Designing a minibinder against a DUF655 domain-containing protein

A phenylalanine on a strand of the target, a DUF655 domain-containing protein, offers its aromatic ring to a binder amid largely polar and charged neighbours. Our binder is a 71-residue minibinder that meets this site with two helices. Every structure and every effect on binding described here comes from computational prediction, and none from a laboratory measurement.

Target sequence: MFKENSAIILDFLPTGYASGFKKEPVAQAIGEDFLTLLELTPKPNVSFSLREKVYIGKDERDKVQFIKGRITFDKLTATARNELEAYVKDRVQEQEAKYVEFFNKAGPITVRQHSLELLPNIGKKHMWDIINARDKKPFESFKDIEQRVALMPDPRKVVIERMMDEFKGGEKYYLFIRPPAPKTEQHEGRFGGSRPFQNRDRGFRRR

Starting binder sequence: NNRPVTEEEYFRLDRVLKNAISVKKAIREGMDAIYASGRAGTPAGKELLIELSYLYEDASEIRELTLEAMD

Here is the predicted structure of the unmutated complex.
């Protein structure tokens, strides 16, 4: 599910969020296996550098005590948002074959909606041109897509932009990123309020 | 697509959600106690912290899956 084995530190807040009730260290990170946005709690007296790779798998961990949970893009700091975009750019570059395979294999989502049409600046004309080109010969690279599909936007930039849009949430369908964590009004970052929980006093949900 | 949850099903899922939140709080308090007592460096303390950390993470996953199921 979100069983990430490693993550990349996007930001580290040694005294926690400025608006938080509890001043405890927290790291914002991206999981490398499933691209999950995570909050991590370090072990005592541990700090992180930006872009540091950390182990968060099932064996003994050296720096991370536990994964607090998933977070939404809204909760990322400005530093973390910048580092996320940089990481996404590097990942798409380093894993070109994976993202080119999306163009080779992408299919319809519904009778009226094709997954290629979810890409920015890709309409029905581009979609059919992509499908016709891949049917003749599978794409071998982003450059191959760009050369063989007339008026094609830079396919690398298209993938990066769509991934960033998906991190922000609000999409009906997701191509590259799992749907973001559900937003809750309650409180994940609120351990130990001044009043104890009452049975059922705190029930609620957002609409 | 799946049918909407019934009112009774929603109520039972809401109870799972609230229990997961309560469990996470209790686990965090337990981990804090292990550190405060100086037992975090002992072999038993280290093993317990590891298991509590995974249990916390499982409770977090249960919370998220329960929210999805209530849709």
């Amino acid at each position: 599910m979100f069983k990430e084995n490693s993550a990349i530190i996007l930001d580290f807040l040694p005294t926690g969020y400025a608006s938080g009730f509890k001043k405890e260290p927290v790291a914002q990170a991206i999981g490398e296996d499933f691209l999950t946005l995570l909050e991590l709690t370090p072990k005592p007296n541990v700090s992180f550098s930006l872009r540091e790779k950390v182990y968060i798998g099932k064996d003994e961990r050296d720096k991370v005590q536990f994964i607090k949970g998933r977070i939404t893009f809204d909760k990322l700091t400005a530093t973390a948002r910048n580092e996320l975009e940089a990481y996404v750019k590097d990942r798409v570059q380093e894993q070109e074959a994976k993202y080119v395979e999306f163009f080779n294999k992408a299919g319809p989502i519904t009778v009226r909606q094709h997954s290629l049409e979810l890409l920015p600046n890709i309409g029905k004309k581009h979609m059919w041109d992509i499908i016709n080109a891949r049917d003749k010969k599978p794409f071998e690279s982003f450059k191959d897509i760009e050369q063989r599909v007339a008026l094609m936007p830079d396919p690398r930039k298209v993938v990066i932009e769509r991934m960033m849009d998906e991190f922000k949430g609000g999409e009906k369908y997701y191509l590259f990123i799992r749907p973001p964590a559900p937003k809750t009004e309650q409180h994940e970052g609120r351990f130990g309020g001044s009043r104890p929980f009452q049975n059922r006093d705190r029930g609620f949900r957002r609409r | 697509n799946n049918r909407p949850v019934t009112e009774e099903e929603y109520f039972r899922l809401d109870r799972v959600l609230k229990n997961a939140i309560s469990v996470k709080k209790a686990i965090r308090e337990g981990m804090d106690a292990i550190y405060a007592s100086g037992r975090a460096g002992t072999p038993a303390g280290k093993e317990l912290l590891i298991e509590l950390s995974y249990l916390y993470e499982d409770a977090s996953e249960i919370r998220e899956l329960t929210l999805e199921a209530m849709d």

In the starting model, the binder's Arg28 and Met31, from helix 1, and Tyr56 and Glu57, from helix 2, gather around that ring, target Phe66. We compare each candidate with the reference, meaning the best design so far, which at first is the starting binder.

1. Q: Tell me plainly, does E61D help or harm predicted binding?
A: Neither, really. Binder Glu61, in helix 2, rests against target Met1 and forms a salt bridge with target Lys3. Aspartate keeps the charge on a shorter arm and preserves both contacts, which probably explains the tie. The pose shifts, bringing binder Glu7 against target Phe191, but the reference stays as it is.

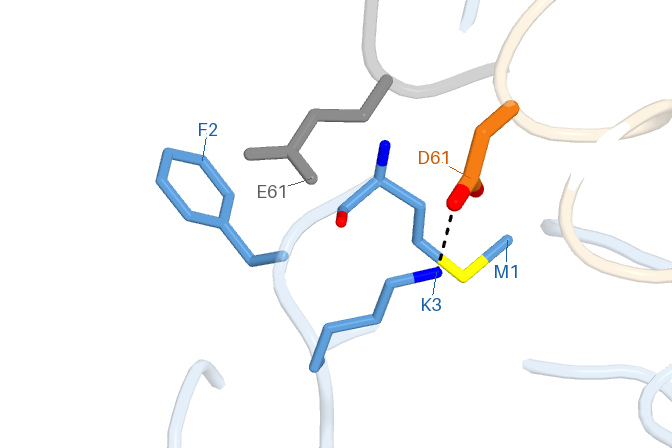
E61D is shown with the old side chain in gray, the new one in orange, and target Met1, Phe2 and Lys3 in blue. Dashes in these pictures mark polar contacts in a single prediction; the text goes by what most predictions agree on, which may be fewer bonds.

2. Q: Is there any binding penalty from Y35R?
A: Yes, a penalty is predicted. Binder Tyr35, in helix 1, lies against target Pro44 and Gln65 and hydrogen-bonds to the latter. With arginine there, the binder cannot be placed reliably, so we have no new contacts to read. A flexible, charged chain is presumably a poor substitute for a flat ring beside proline. We keep Tyr35.

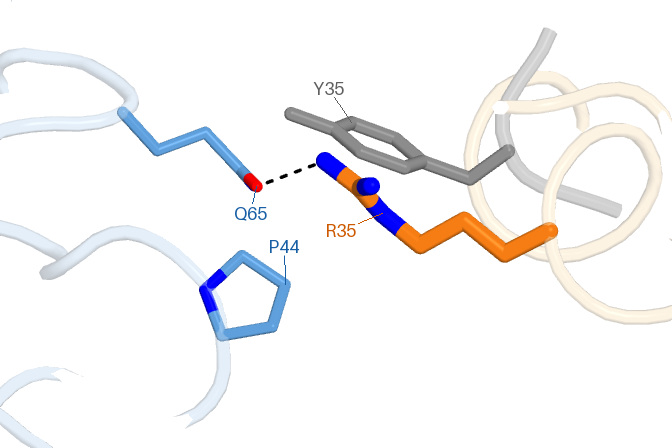
Y35R is shown with target Pro44 and Gln65.

3. Q: Is binding better after E61W+E64W, or not?
A: It is not; the prediction is worse. In the reference, these helix 2 glutamates pair with target Lys3 and Arg70 respectively, while leaning on target Met1 and on Arg70 itself. The candidate yields no trustworthy arrangement of the complex. Tryptophans remove both charges and add bulk, either of which could hurt, and we cannot divide the blame between the positions. Neither change is kept.

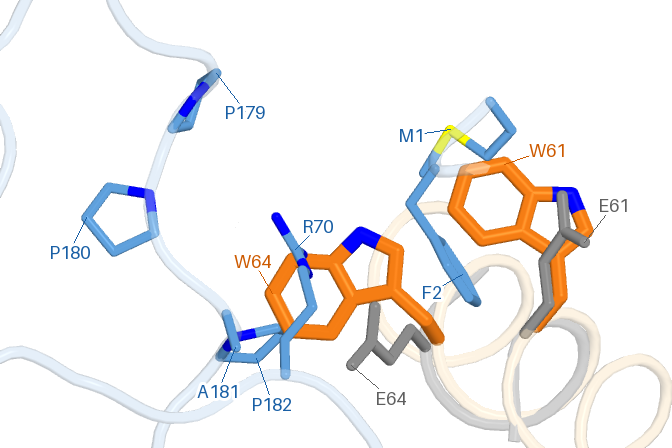
E61W+E64W is laid onto the reference pose, with target Met1, Phe2, Arg70 and Pro179 to Pro182.

4. Q: Pick the word for the E57L candidate's binding: stronger or weaker?
A: Weaker, as modelled. Binder Glu57, in helix 2, forms a salt bridge with target Arg61, sits against target Phe66 and Ile67, and hydrogen-bonds to the Ile67 backbone. The leucine candidate's placement is uncertain. Leucine could offer nonpolar contact but neither polar interaction, so we infer that the carboxylate matters. Glu57 stays.

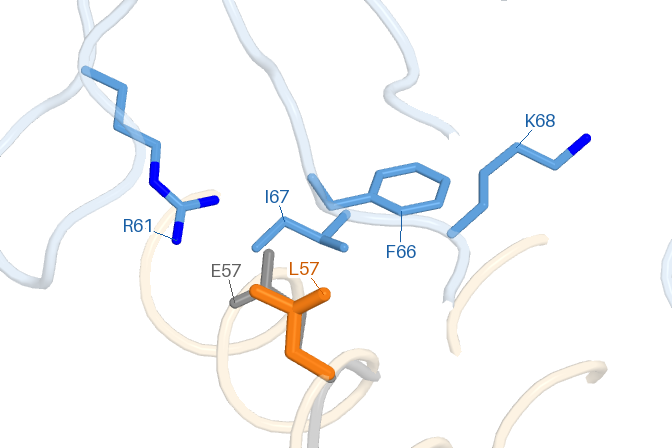
E57L is laid onto the reference pose, with target Arg61, Phe66, Ile67 and Lys68.

5. Q: How does E61L+E64R look for binding?
A: Poor; predicted binding deteriorates. The binder again gives up the glutamates that pair with target Lys3 and Arg70, and again no dependable pose emerges. An arginine at binder position 64 might also repel target Arg70, although this pair of changes cannot establish that. The starting binder remains the reference.

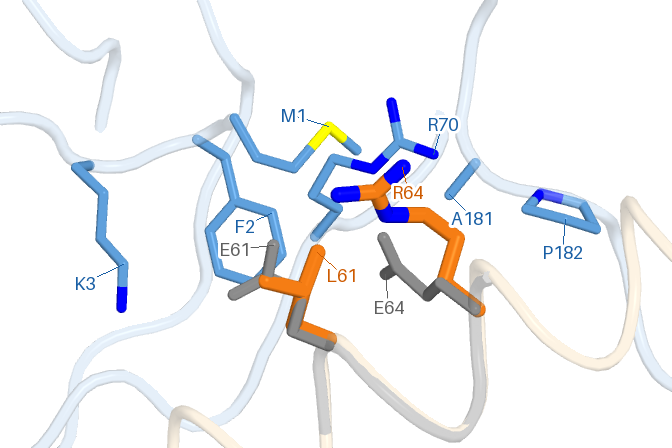
E61L+E64R is laid onto the reference pose, with target residues including Met1, Lys3 and Arg70.

6. Q: Could you say whether D14F+I34V is favourable for binding the target?
A: Yes, it is computed to be favourable. Neither helix 1 position has a lasting contact with the target, before or after. The pose shifts, however, and binder Leu67 gains contact with target Thr184, as does binder Glu68 with target Pro182. The benefit may be indirect, arising from how the helices settle, and neither change can claim it alone. Both enter the new reference.

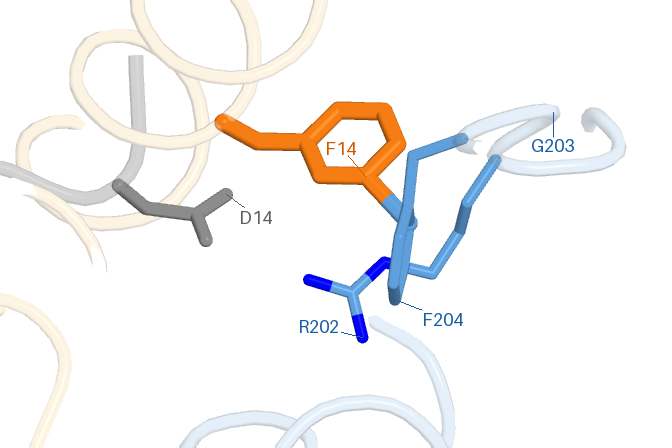
D14F is shown with target Arg202, Gly203 and Phe204.

7. Q: Plainly put, does L67I help or harm binding?
A: Neither, according to the prediction. Binder Leu67, late in helix 2, touches target Pro182, Thr184 and His187. Isoleucine retains Pro182 and Thr184 while letting go of His187. These similarly sized hydrophobic side chains appear to serve about equally well, and the reference is unchanged.

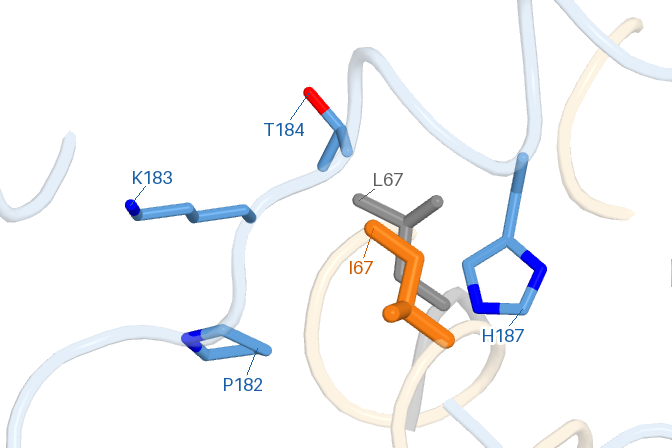
L67I is shown with target Pro182, Lys183, Thr184 and His187.

8. Q: Does K24M carry any binding penalty?
A: None; it brings a predicted bonus. Binder position 24, in helix 1, only grazes target Lys68, whether as lysine or as methionine. Removing a positive charge near that target lysine may relieve repulsion. The pose also shifts, and binder Asp58 and Glu61 lose their salt bridges to target Lys3, which suggests those pairings are dispensable. Met24 joins the reference.

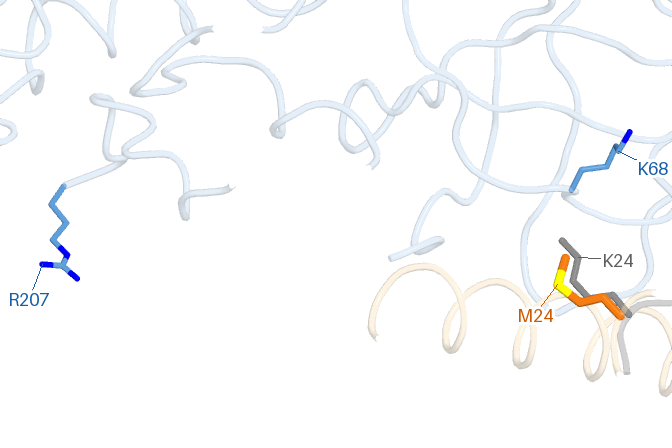
K24M is shown with target Lys68 and Arg207.

9. Q: After Y54D+L67I, is binding better or not?
A: Better, yes, in the model. Binder Tyr54, in helix 2, lies against target Lys58 and hydrogen-bonds to its backbone, whereas aspartate makes no persistent contact. Binder Ile67 again keeps target Pro182 and Thr184 and loses His187. Since L67I alone is neutral in candidate 7, Y54D is the likelier contributor, but it is not tested alone, and the contacts do not explain the gain. Both changes are carried forward.

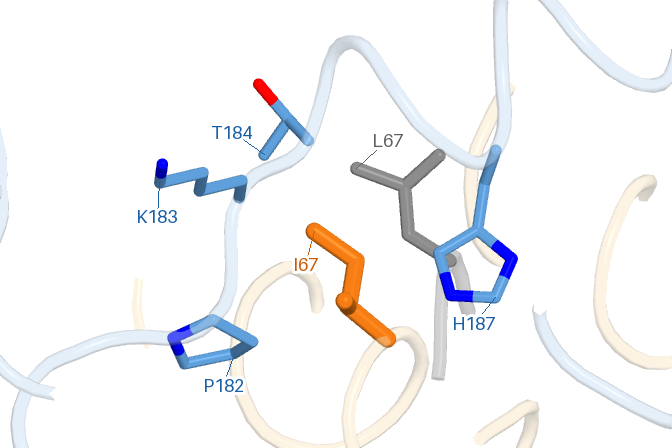
L67I is shown beside target Pro182, Lys183, Thr184 and His187.

10. Q: Which word fits binding with E7D+F14D, stronger or weaker?
A: Neither; it is predicted to be about equal. In helix 1, binder position 7 trades contact with target Phe197 for a salt bridge to target Arg195, and position 14 trades target Phe191 for Gly193. As the pose shifts, binder Val5 and Tyr10 also engage Arg195, and binder Leu17 reaches target His187. These new contacts bring no net advantage, and phenylalanine at position 14 seems unnecessary, at least alongside Asp7. We keep the reference.

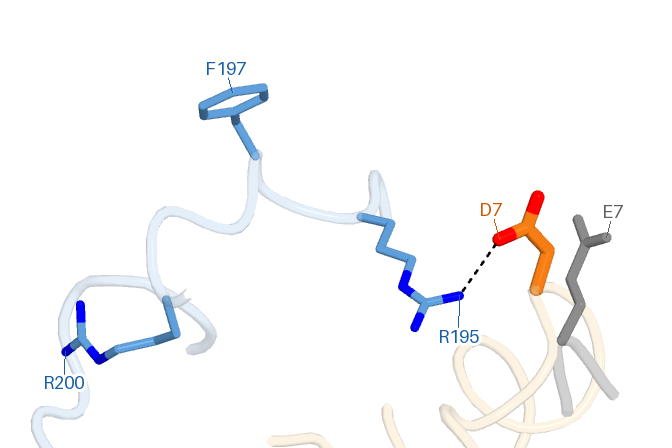
E7D is shown with target Arg195, Phe197 and Arg200.

11. Q: How does binding look with S53G?
A: Very poor; computed binding deteriorates sharply. Binder Ser53, in helix 2, hydrogen-bonds to both the backbone and the side chain of target Gln65, while glycine holds no stable contact. The pose moves, and binder Tyr35 and Glu57 lose their packing against target Gln65 and Phe66 respectively. The serine hydroxyl probably helps align the binder on the strand, and glycine may also loosen the helix. Ser53 stays.

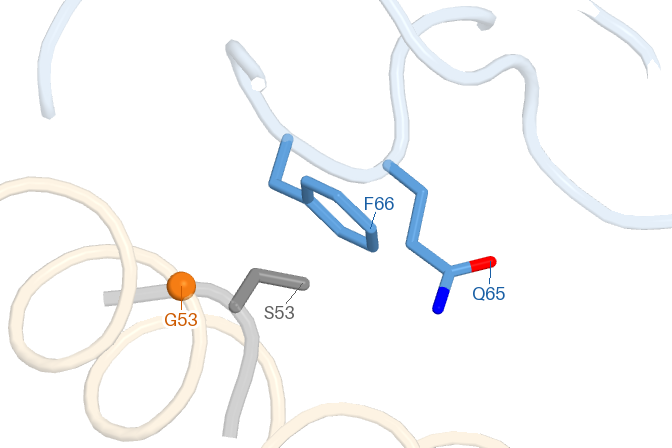
S53G is shown with target Gln65 and Phe66.

12. Q: May I ask whether I27A is a favourable change for binding?
A: Yes, the prediction is favourable. Neither isoleucine nor alanine at this helix 1 position consistently touches the target. The pose shifts, and binder Lys46 gains a salt bridge with target Glu60. Perhaps the smaller side chain lets the helices settle so that those charges meet. Ala27 becomes part of the reference.

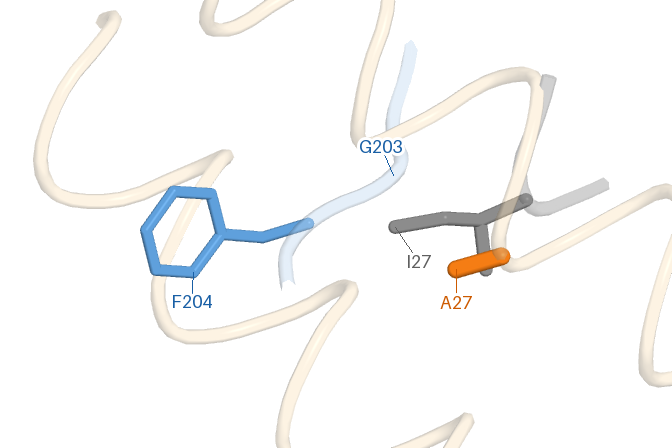
I27A is shown with target Gly203 and Phe204.

13. Q: Any binding penalty from E64W+M70Y?
A: Yes, there is a modelled penalty. Binder Glu64 holds target Arg70 through packing, a salt bridge and a hydrogen bond to its backbone. Tryptophan spreads across target Arg70, Ile71, Pro180 and Ala181 but loses the polar links. Further along helix 2, binder Met70 only brushes target His187, whereas tyrosine rests on target Phe191. In the shifted pose, binder Glu61 replaces Glu68 as a partner of Arg70, and binder Arg63 loses its hydrogen bond to the target Lys68 backbone. Broader packing apparently fails to repay the polar losses, though neither change is isolated. Both are dropped.

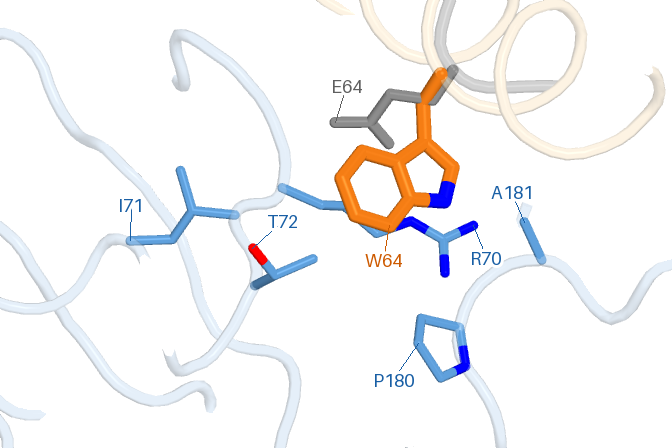
E64W is shown with the reference binder laid onto the new pose, beside target Arg70, Ile71, Thr72, Pro180 and Ala181.

14. Q: Tell me directly, does M24Y help or harm binding?
A: It harms predicted binding. Binder Met24 makes glancing contact with target Lys68, and tyrosine makes similarly faint contact with target Glu188. The pose shifts: binder Glu61 gains a hydrogen bond to the target Met1 backbone, but binder Lys46 loses its bridge to target Glu60, and binder Arg63 its bond to the Lys68 backbone. Tyrosine is uncharged like methionine, so its bulk and rigidity may be the trouble. We keep Met24.

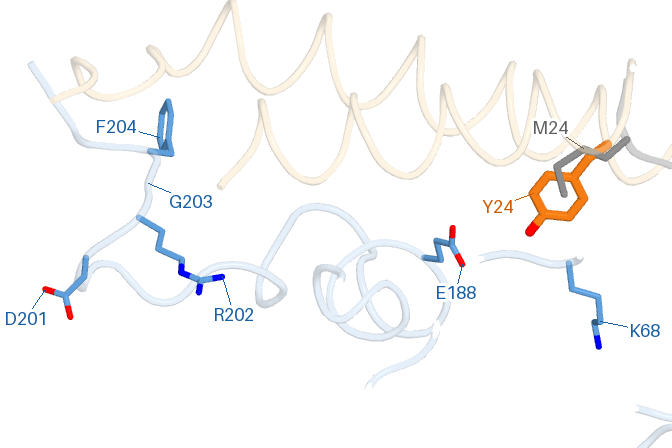
M24Y is shown with target Lys68, Glu188 and Asp201 to Phe204.

15. Q: Is binding better after D58L, or not?
A: Not better; it is expected to be about unchanged. Binder Asp58, in helix 2, has no regular target partner in this reference, and leucine finds none either, which fits the neutral result. A shift in pose brings binder Tyr10 against target Pro196 without evident benefit. The reference stands.

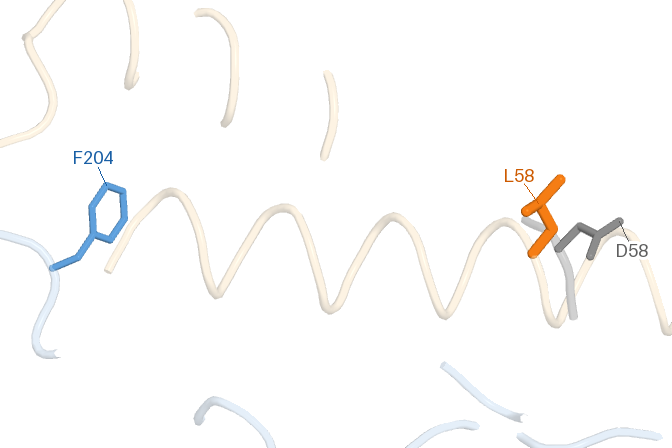
D58L is shown with target Phe204.

The best design overall is candidate 12, which carries D14F+K24M+I27A+I34V+Y54D+L67I. Its predicted binding is far better than the starting binder's, and its interface is modelled with confidence.

Final binder sequence: NNRPVTEEEYFRLFRVLKNAISVMKAAREGMDAVYASGRAGTPAGKELLIELSDLYEDASEIRELTIEAMD

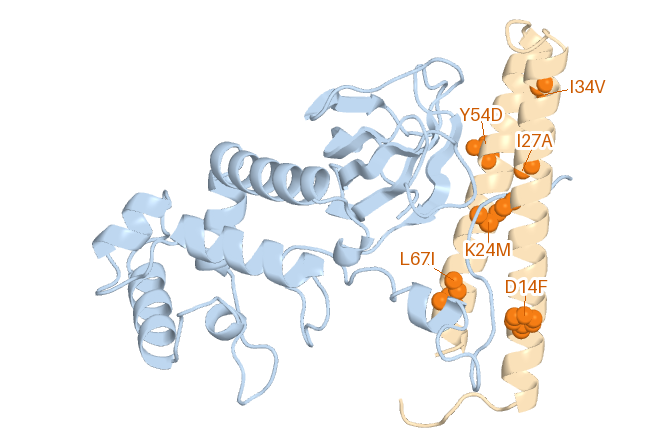
The whole final complex is shown with the target in pale blue, the binder in pale orange, and side chains that differ from the start as orange spheres.

So what does this target want from a binder? The predictions favour a helix that follows the target strand from Gln65 to Arg70 with well-placed polar groups. Binder position 53 wants serine's hydroxyl for target Gln65, and position 57 a glutamate for target Arg61 and the Ile67 backbone. Binder Ser60 and Arg63 bond to the target Lys68 backbone, while binder Glu64 and Glu68 pair with target Arg70. From the other helix, binder Tyr35 supplies a ring for target Pro44 and Gln65. Binder Arg28, Met31 and Tyr56 cover target Phe66, although no candidate tests them.

Around that core, the predictions favour methionine over lysine or tyrosine at binder position 24 and a small alanine at 27. They accept leucine or isoleucine at 67, either acid at 61, and aspartate or leucine at 58. They disfavour glycine at 53 above all, along with leucine at 57, arginine at 35, and every tested pair of changes that removes Glu64. Extra contacts at the edges do not reliably improve computed binding, so judge each change by what it does to the whole interface.